# Fitting a nanobody to an XRE family regulator

How do you cover a protein surface where charged side chains sit right beside greasy and aromatic ones? Burying hydrocarbon pays, but polar groups stripped of water need new partners. That is the problem at this helix-and-loop site on a DNA-binding XRE family transcriptional regulator from Bacillota.

Target sequence: MSEFANRLRGLRLKYYWNQSQLAKRAGVSTSLISSYEKAERFPSVDMLIKLSDIFCCTTDYLLGLEYDMKLSVDGLSDKQLQLIVDLISELKKEQISSLPKNH

Starting nanobody: QVQLVESGGGVVQPGRSLRLSCAASGFTSDDYVMGWYRQAPGKQRELVASITIVGSLTNYADSVKGRFTISRDNSKNTMYLQMNSLKPEDTAVYYCATVILDTDSTTLYWGQGTQVTVSS

The predicted pose of the binder on its target:
Amino acid sequence: MSEFANRLRGLRLKYYWNQSQLAKRAGVSTSLISSYEKAERFPSVDMLIKLSDIFCCTTDYLLGLEYDMKLSVDGLSDKQLQLIVDLISELKKEQISSLPKNH
Amino acid sequence: QVQLVESGGGVVQPGRSLRLSCAASGFTSDDYVMGWYRQAPGKQRELVASITIVGSLTNYADSVKGRFTISRDNSKNTMYLQMNSLKPEDTAVYYCATVILDTDSTTLYWGQGTQVTVSS
């Protein structure tokens, strides 16, 4: 709840927008933006999606559920996902630049 | 009254580093973005980097990405620009700036500027 308010405000400031300018971009009143940033209201799912599009971020980022960009794995098979997980694990064990090749 | 005081400029050789500081006071709102701008001789002033008070979200000009880092010490109202791998093209007067973003208005304040010269 409060994480959404803080993240919305932070993103608005990043784009150099006052609340009126964000409201215009979102097609809503300035008072609605103010209520979101004061945590007096929570956006609908449709509004959350719209805000994520305006700021080019994920809805999870707006909700405070993620810190950084995440890789999309949509459309990957279970086997493909396991290969990616295994690669990530191997890379975390080794610094490729500091280790010799296998063998 | 908003006051911005820059420091840390100087003359350095290519490839070296500098750290600029901007001390800020007199803010009338919590909704602001601080940033560094630069102006080379005969050119228009351009944004180099900015940082928000909320979330510490940053923007960088493409020409400085990976080399410059903006940061902020919230307890001291001080903003820093770490400039690594300096190039002659980075030569400019660097200005601290603050944009205050009230509900329906936008106000820009400037510091006096500090000279950065990169030459061999």

All structures and binding effects here are computed, and would need experiments to confirm them. Numbering is sequential along each chain, not an antibody scheme. Every replacement is in the nanobody, whose binding loops are CDR1, CDR2 and CDR3. Each mutant is built on and compared with the best design so far, called the reference.

## V to H at position 99, S to H at position 105

In CDR3, V99 rests against target Y16, and the S105 backbone hydrogen-bonds to target N18. With both histidines, the modelled complex seems about as tightly bound, so the reference stays. H99 still meets Y16, while H105 only grazes N18 and binder T103 loses its backbone bond to target Q19. The contacts don't explain why these losses cost so little.

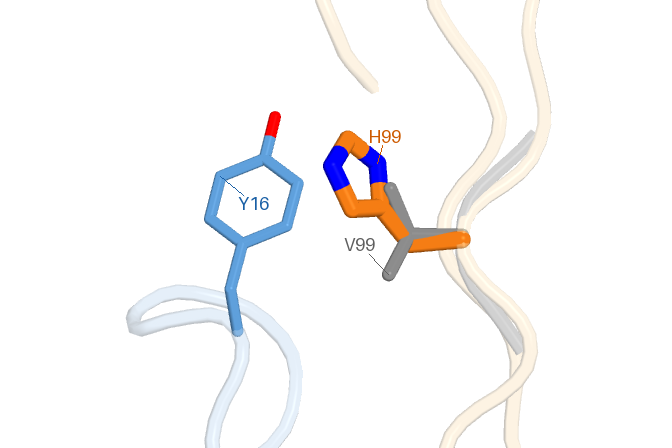
V to H at position 99 beside target Y16, with the old side chain gray, the new one orange and the target blue. Only one of the repeated predictions is pictured each time, with dashes for its possible hydrogen bonds; the text goes by what most predictions agree on, which may be fewer bonds.

## T to K at position 103

T103 in CDR3 pairs its backbone with those of target Q19 and S20. With lysine introduced, predicted affinity falls sharply. No reliable binding geometry emerges, so the cause is unclear.

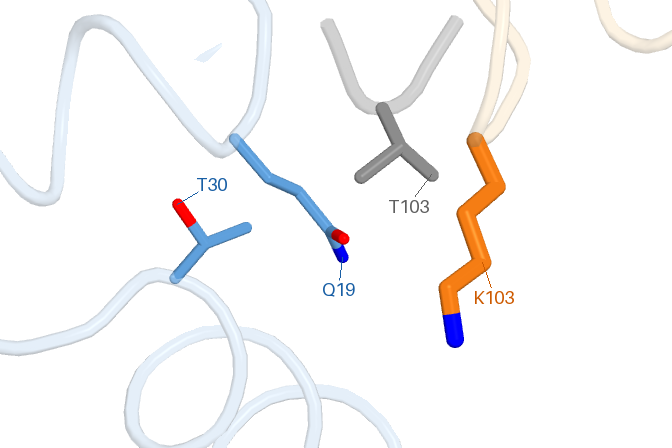
T to K at position 103, overlaid on the reference pose, with target Q19 and T30.

## I to S at position 53

I53 in CDR2 only brushes target L13. This mutant is classed as affinity-enhancing in the prediction and becomes the reference. Serine makes equally little contact, and binder D30 loses a backbone bond to target R9. The contacts don't account for the gain, which might involve loop shape.

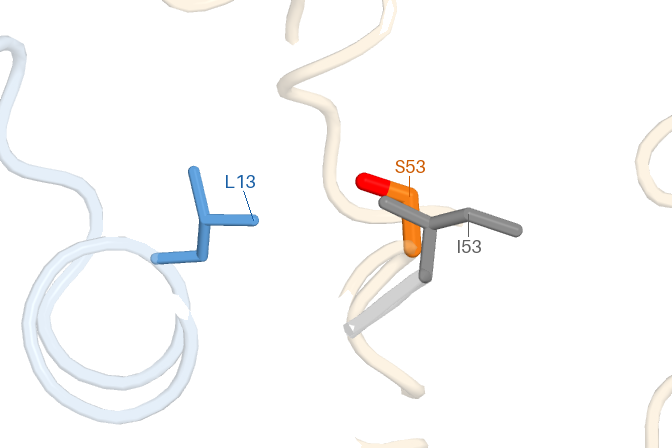
I to S at position 53 near target L13.

## V to L at position 99, L to E at position 108

V99 lies against target Y16, while L108, also in CDR3, has no lasting target contact. The pair is a predicted improvement on the reference, and both are carried forward. L99 stays on Y16, and E108 makes no steady contact. New hydrogen bonds join the binder's T58 backbone to target K14 and its T103 to target Q19. Leucine may fill the space better, or glutamate may suit the site's positive charges; their effects can't be separated.

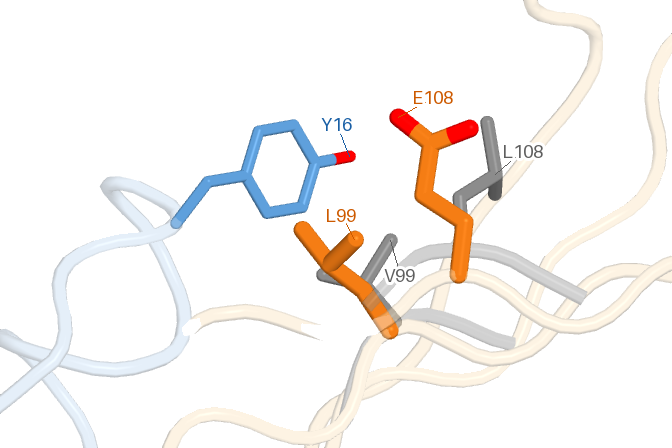
V to L at position 99 and L to E at position 108, with target Y16.

## L to N at position 57, S to H at position 105

L57 in CDR2 covers target G10, L11 and K14, and the S105 backbone bonds to target N18. Against the reference, this mutant loses heavily on predicted affinity. N57 bonds to the G10 backbone and keeps K14 but leaves L11. H105 hardly reaches N18, and binder T58 loses its bond to K14. Since H105 was tolerated in an earlier pair, lost hydrophobic cover at 57 is the likelier cause, though unproven.

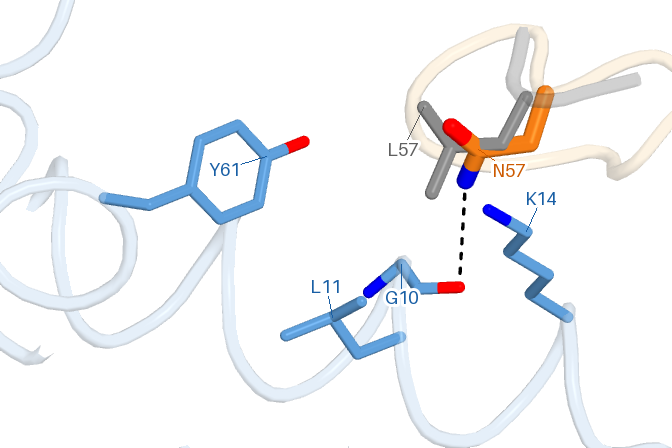
L to N at position 57 among target G10, L11, K14 and Y61.

## G to L at position 55

G55 in CDR2 has no side chain and no steady target contact. The leucine mutant is predicted to bind more strongly than the reference and takes its place. L55 lies against target R7, and binder S50 gains packing with target Y16. Arginine has a hydrocarbon stem, which plausibly gives leucine a surface to cover.

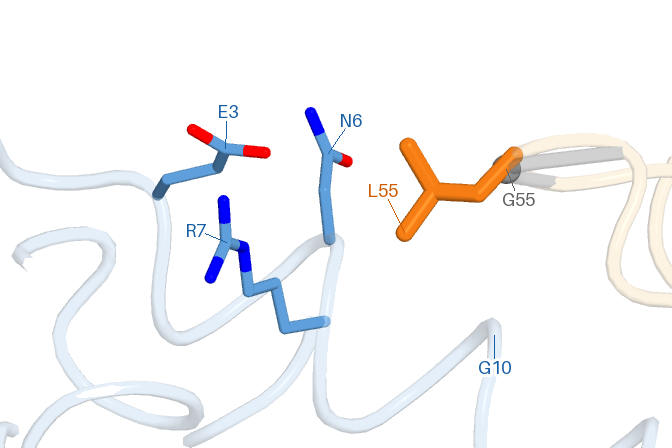
G to L at position 55 with target E3, N6, R7 and G10.

## L to I at position 101

L101 in CDR3 nestles among target L13, Y16, W17 and N18. With isoleucine, the modelled complex seems more loosely bound. Contact with W17 goes, as do hydrogen bonds from binder T103 to target Q19 and from binder S105 and T106 to N18. Branching closer to the backbone probably fits this spot less well.

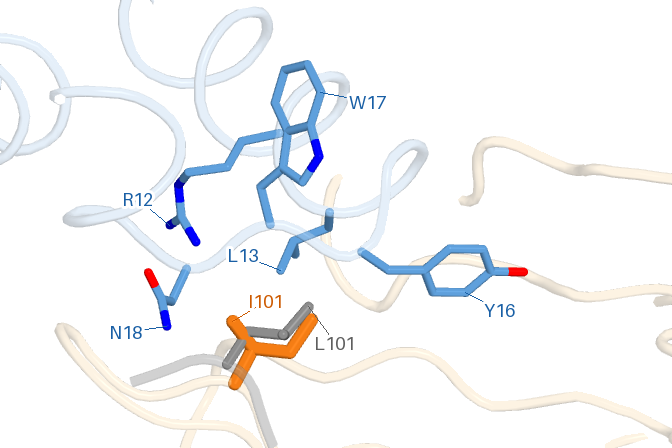
L to I at position 101 with target R12, L13, Y16, W17 and N18.

## D to S at position 30, T to K at position 107

D30 in CDR1 now only skims target R9, and T107 in CDR3 has no stable target partner. With both replacements introduced, computed affinity falls. S30 hydrogen-bonds to R9, while K107 finds no partner. Together they make the binder more positive, which may outweigh the new bond at an arginine-rich site.

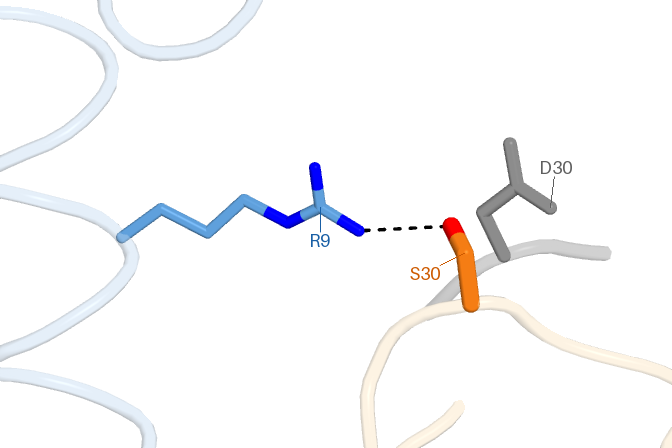
D to S at position 30 beside target R9.

## V to Y at position 33, S to K at position 53

V33 in CDR1 sits against target L13 and Y16, while S53 grazes L13. The prediction classes this mutant as strongly affinity-reducing. Y33 keeps only Y16, and K53 has no steady contact. Binder D31 also comes off L13, and binder S50 stops packing against Y16. Tyrosine may be too bulky here, although lysine could share the blame.

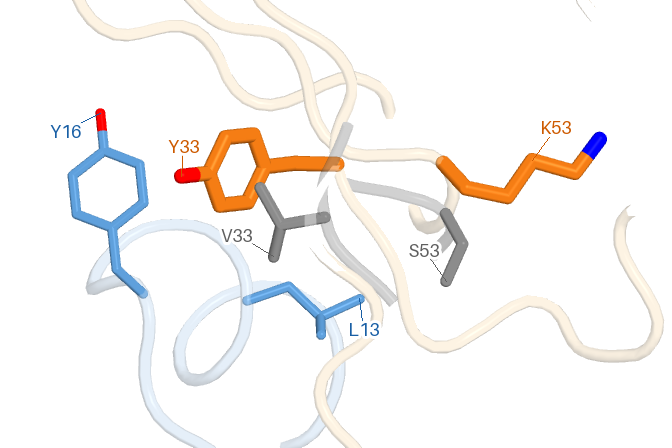
V to Y at position 33 and S to K at position 53, with target L13 and Y16.

## L to W at position 57

L57 spans target G10, L11 and K14. Tryptophan is a predicted regression from the reference. It keeps those contacts and adds target Y61, but binder T58 and N59 lose bonds to K14, and binder S50 loses packing with target Y16. The large ring seems to extend its reach at its neighbours' expense.

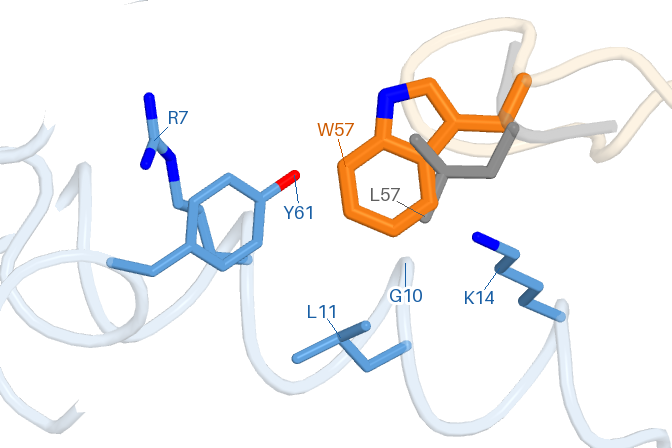
L to W at position 57 with target R7, G10, L11, K14 and Y61.

## D to K at position 31, T to K at position 58

D31 in CDR1 forms salt bridges with target R9 and R12, touches L13 and lies near the like-charged E37. In CDR2, the T58 backbone bonds to target K14. Against the reference, this mutant loses badly on computed affinity. It cannot be placed reliably on the target. Reversing the charge facing the arginines is the natural suspect, but that replacement isn't tested alone.

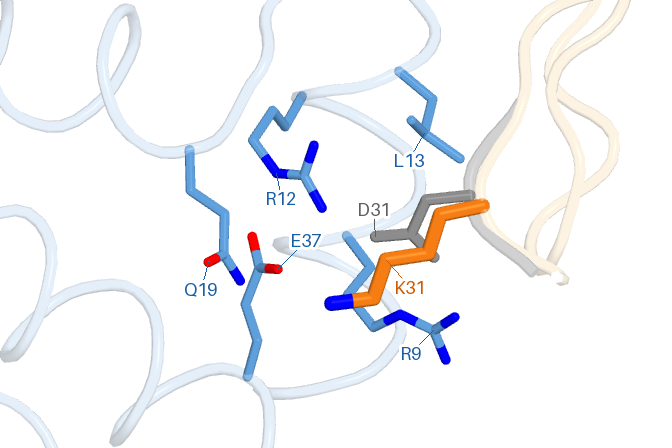
D to K at position 31, overlaid on the reference pose, with target R9, R12, L13, Q19 and E37.

## L to F at position 101

L101 contacts target L13, Y16, W17 and N18. The phenylalanine mutant is expected to bind about as strongly as the reference, which keeps leucine. F101 reaches the same residues. Binder D104 gains a backbone bond to N18 as S105 loses its own, while binder T103 loses a bond to target Q19 and binder S50 its packing with Y16. Apparently a larger hydrophobe can do leucine's job.

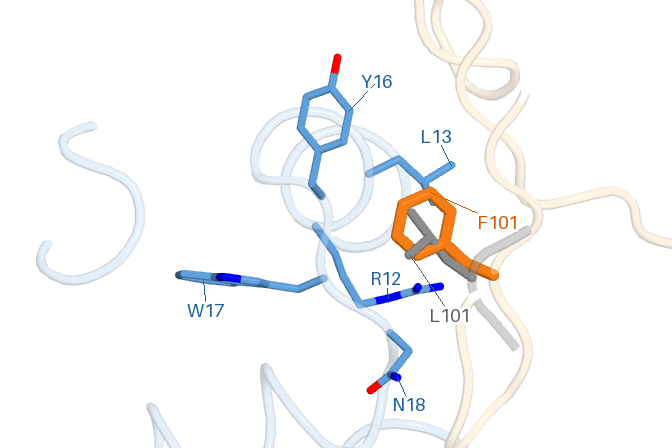
L to F at position 101 with target R12, L13, Y16, W17 and N18.

## L to T at position 101

The same leucine links target L13 on the helix with Y16, W17 and N18 in the loop. With threonine, the modelled complex seems far more loosely bound. T101 touches only N18. Binder D104 gains a backbone bond to N18, and binder T103 loses a bond to target Q19. A short, polar side chain probably leaves the hydrophobic patch poorly covered.

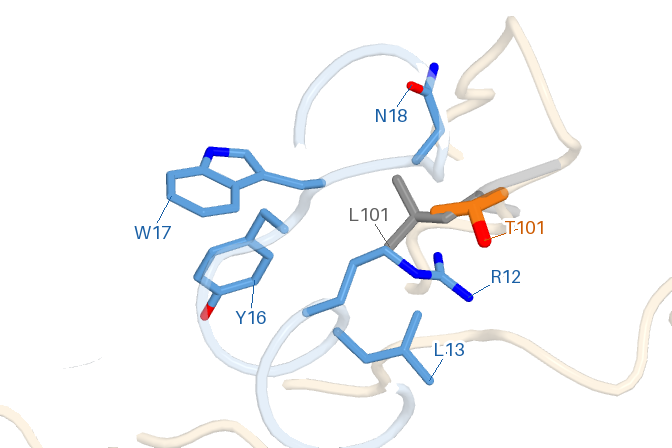
L to T at position 101 with target R12, L13, Y16, W17 and N18.

## T to W at position 52, N to Y at position 59

In CDR2, T52 leans on target L13 and K14, and N59 hydrogen-bonds to target K14 and Y16. With both aromatics introduced, predicted affinity drops steeply. W52 adds Y16 and a bond to the L13 backbone, but Y59 disengages. Binder S50 loses its hold on Y16, and binder V33 leaves L13. The added bulk likely disrupts a closely fitted polar network.

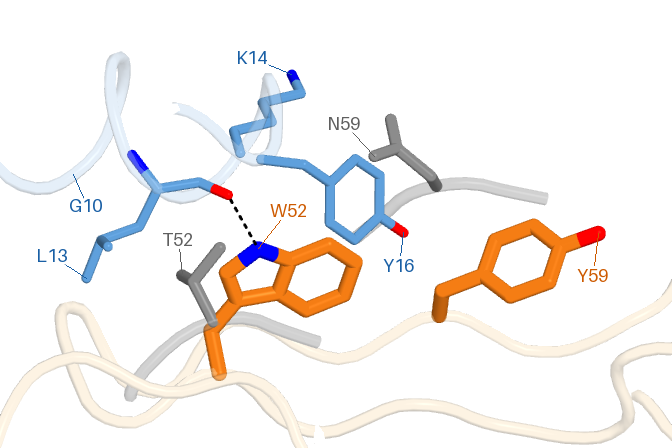
T to W at position 52 and N to Y at position 59, with target G10, L13, K14 and Y16.

## V to Y at position 54, T to N at position 103

V54 in CDR2 covers target R9, G10 and L13, while T103 bonds to target Q19 and S20. The computed classification is strongly affinity-reducing. Y54 keeps R9 but trades G10 and L13 for target N6, and binder L55, L57 and T58 all lose contacts. N103 preserves the backbone pairing but not the additional bond to Q19. Tyrosine may crowd CDR2 against the helix, though either replacement could contribute.

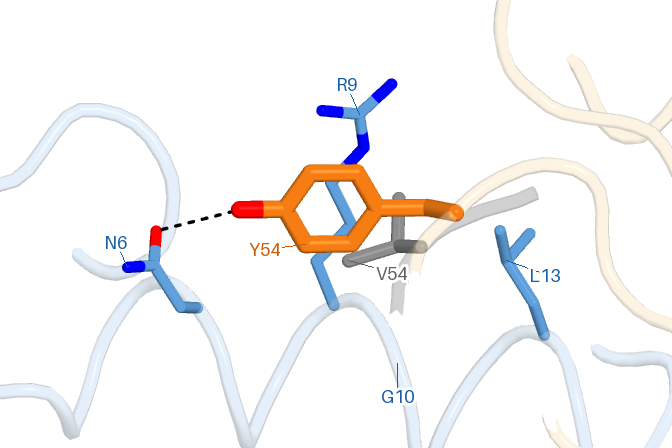
V to Y at position 54 with target N6, R9, G10 and L13.

## L to I at position 55

L55 rests on target R7. Isoleucine is a predicted step back from the reference. It touches target N6 and G10 as well as R7, but binder V54 swaps G10 for N6. Binder T58 loses its bond to target K14, and binder S50 its packing with target Y16. The different branching may nudge CDR2 out of place.

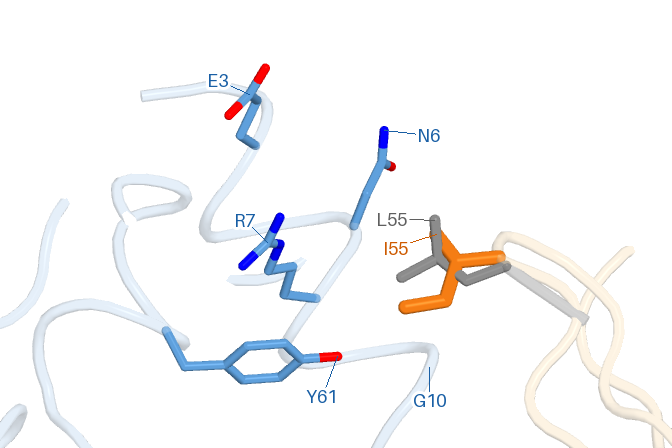
L to I at position 55 with target E3, N6, R7, G10 and Y61.

## S to N at position 53, T to K at position 103

S53 lightly touches target L13, and T103 bonds to target Q19 and S20. Against the reference, this mutant loses by a wide margin on predicted affinity. N53 has no lasting contact. K103 keeps the backbone pairing and reaches target T30, but lacks threonine's additional bond to Q19. Lysine's poor result alone points to position 103, although the contacts hardly explain so large a loss.

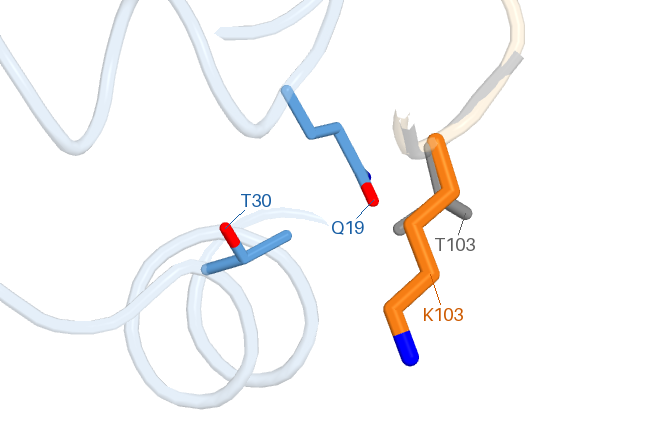
T to K at position 103 with target Q19 and T30.

## What this target wants from a binder

The best design in the series carries I to S at position 53, G to L at position 55, V to L at position 99 and L to E at position 108. It is predicted to bind far better than the start, with moderate confidence in the modelled interface.

Final sequence: QVQLVESGGGVVQPGRSLRLSCAASGFTSDDYVMGWYRQAPGKQRELVASITSVLSLTNYADSVKGRFTISRDNSKNTMYLQMNSLKPEDTAVYYCATLILDTDSTTEYWGQGTQVTVSS

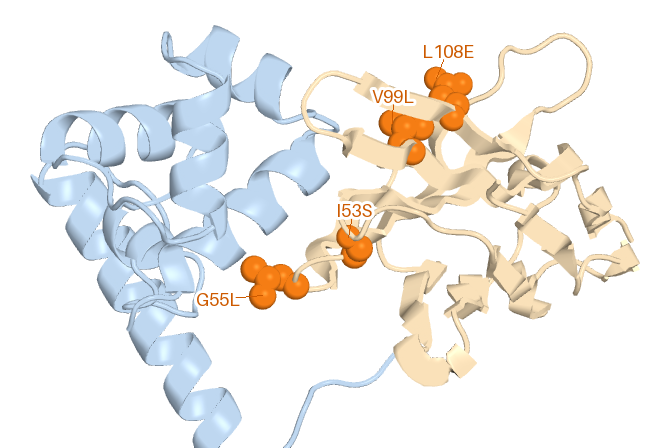
The final complex, with the target pale blue, the binder pale orange and side chains that differ from the start as orange spheres.

The predictions favor fitted hydrophobic cover over target L13 and Y16, supplied by binder V33, L99 and either leucine or phenylalanine at 101, which also reaches target W17. Along the target helix, they favor compact T52 and V54 in the binder, leucines at 55 and 57, and serine over isoleucine at 53.

Around that core, they favor keeping the binder's polar partners: acidic D31 for target R9 and R12, S50 and N59 for target Y16, and N59 and the T58 backbone for target K14. In CDR3, T103 pairs with target Q19 and S20, while S105 and T106 bond to target N18.

They disfavor isoleucine at binder positions 55 and 101, threonine at 101, tryptophan at 57 and lysine at 103. Paired replacements also caution, less directly, against large aromatics at 33, 52, 54 and 59, a polar residue at 57, and removing the acids of CDR1. Touching more of the target is not enough, so check whether a new side chain lets its neighbours keep their contacts.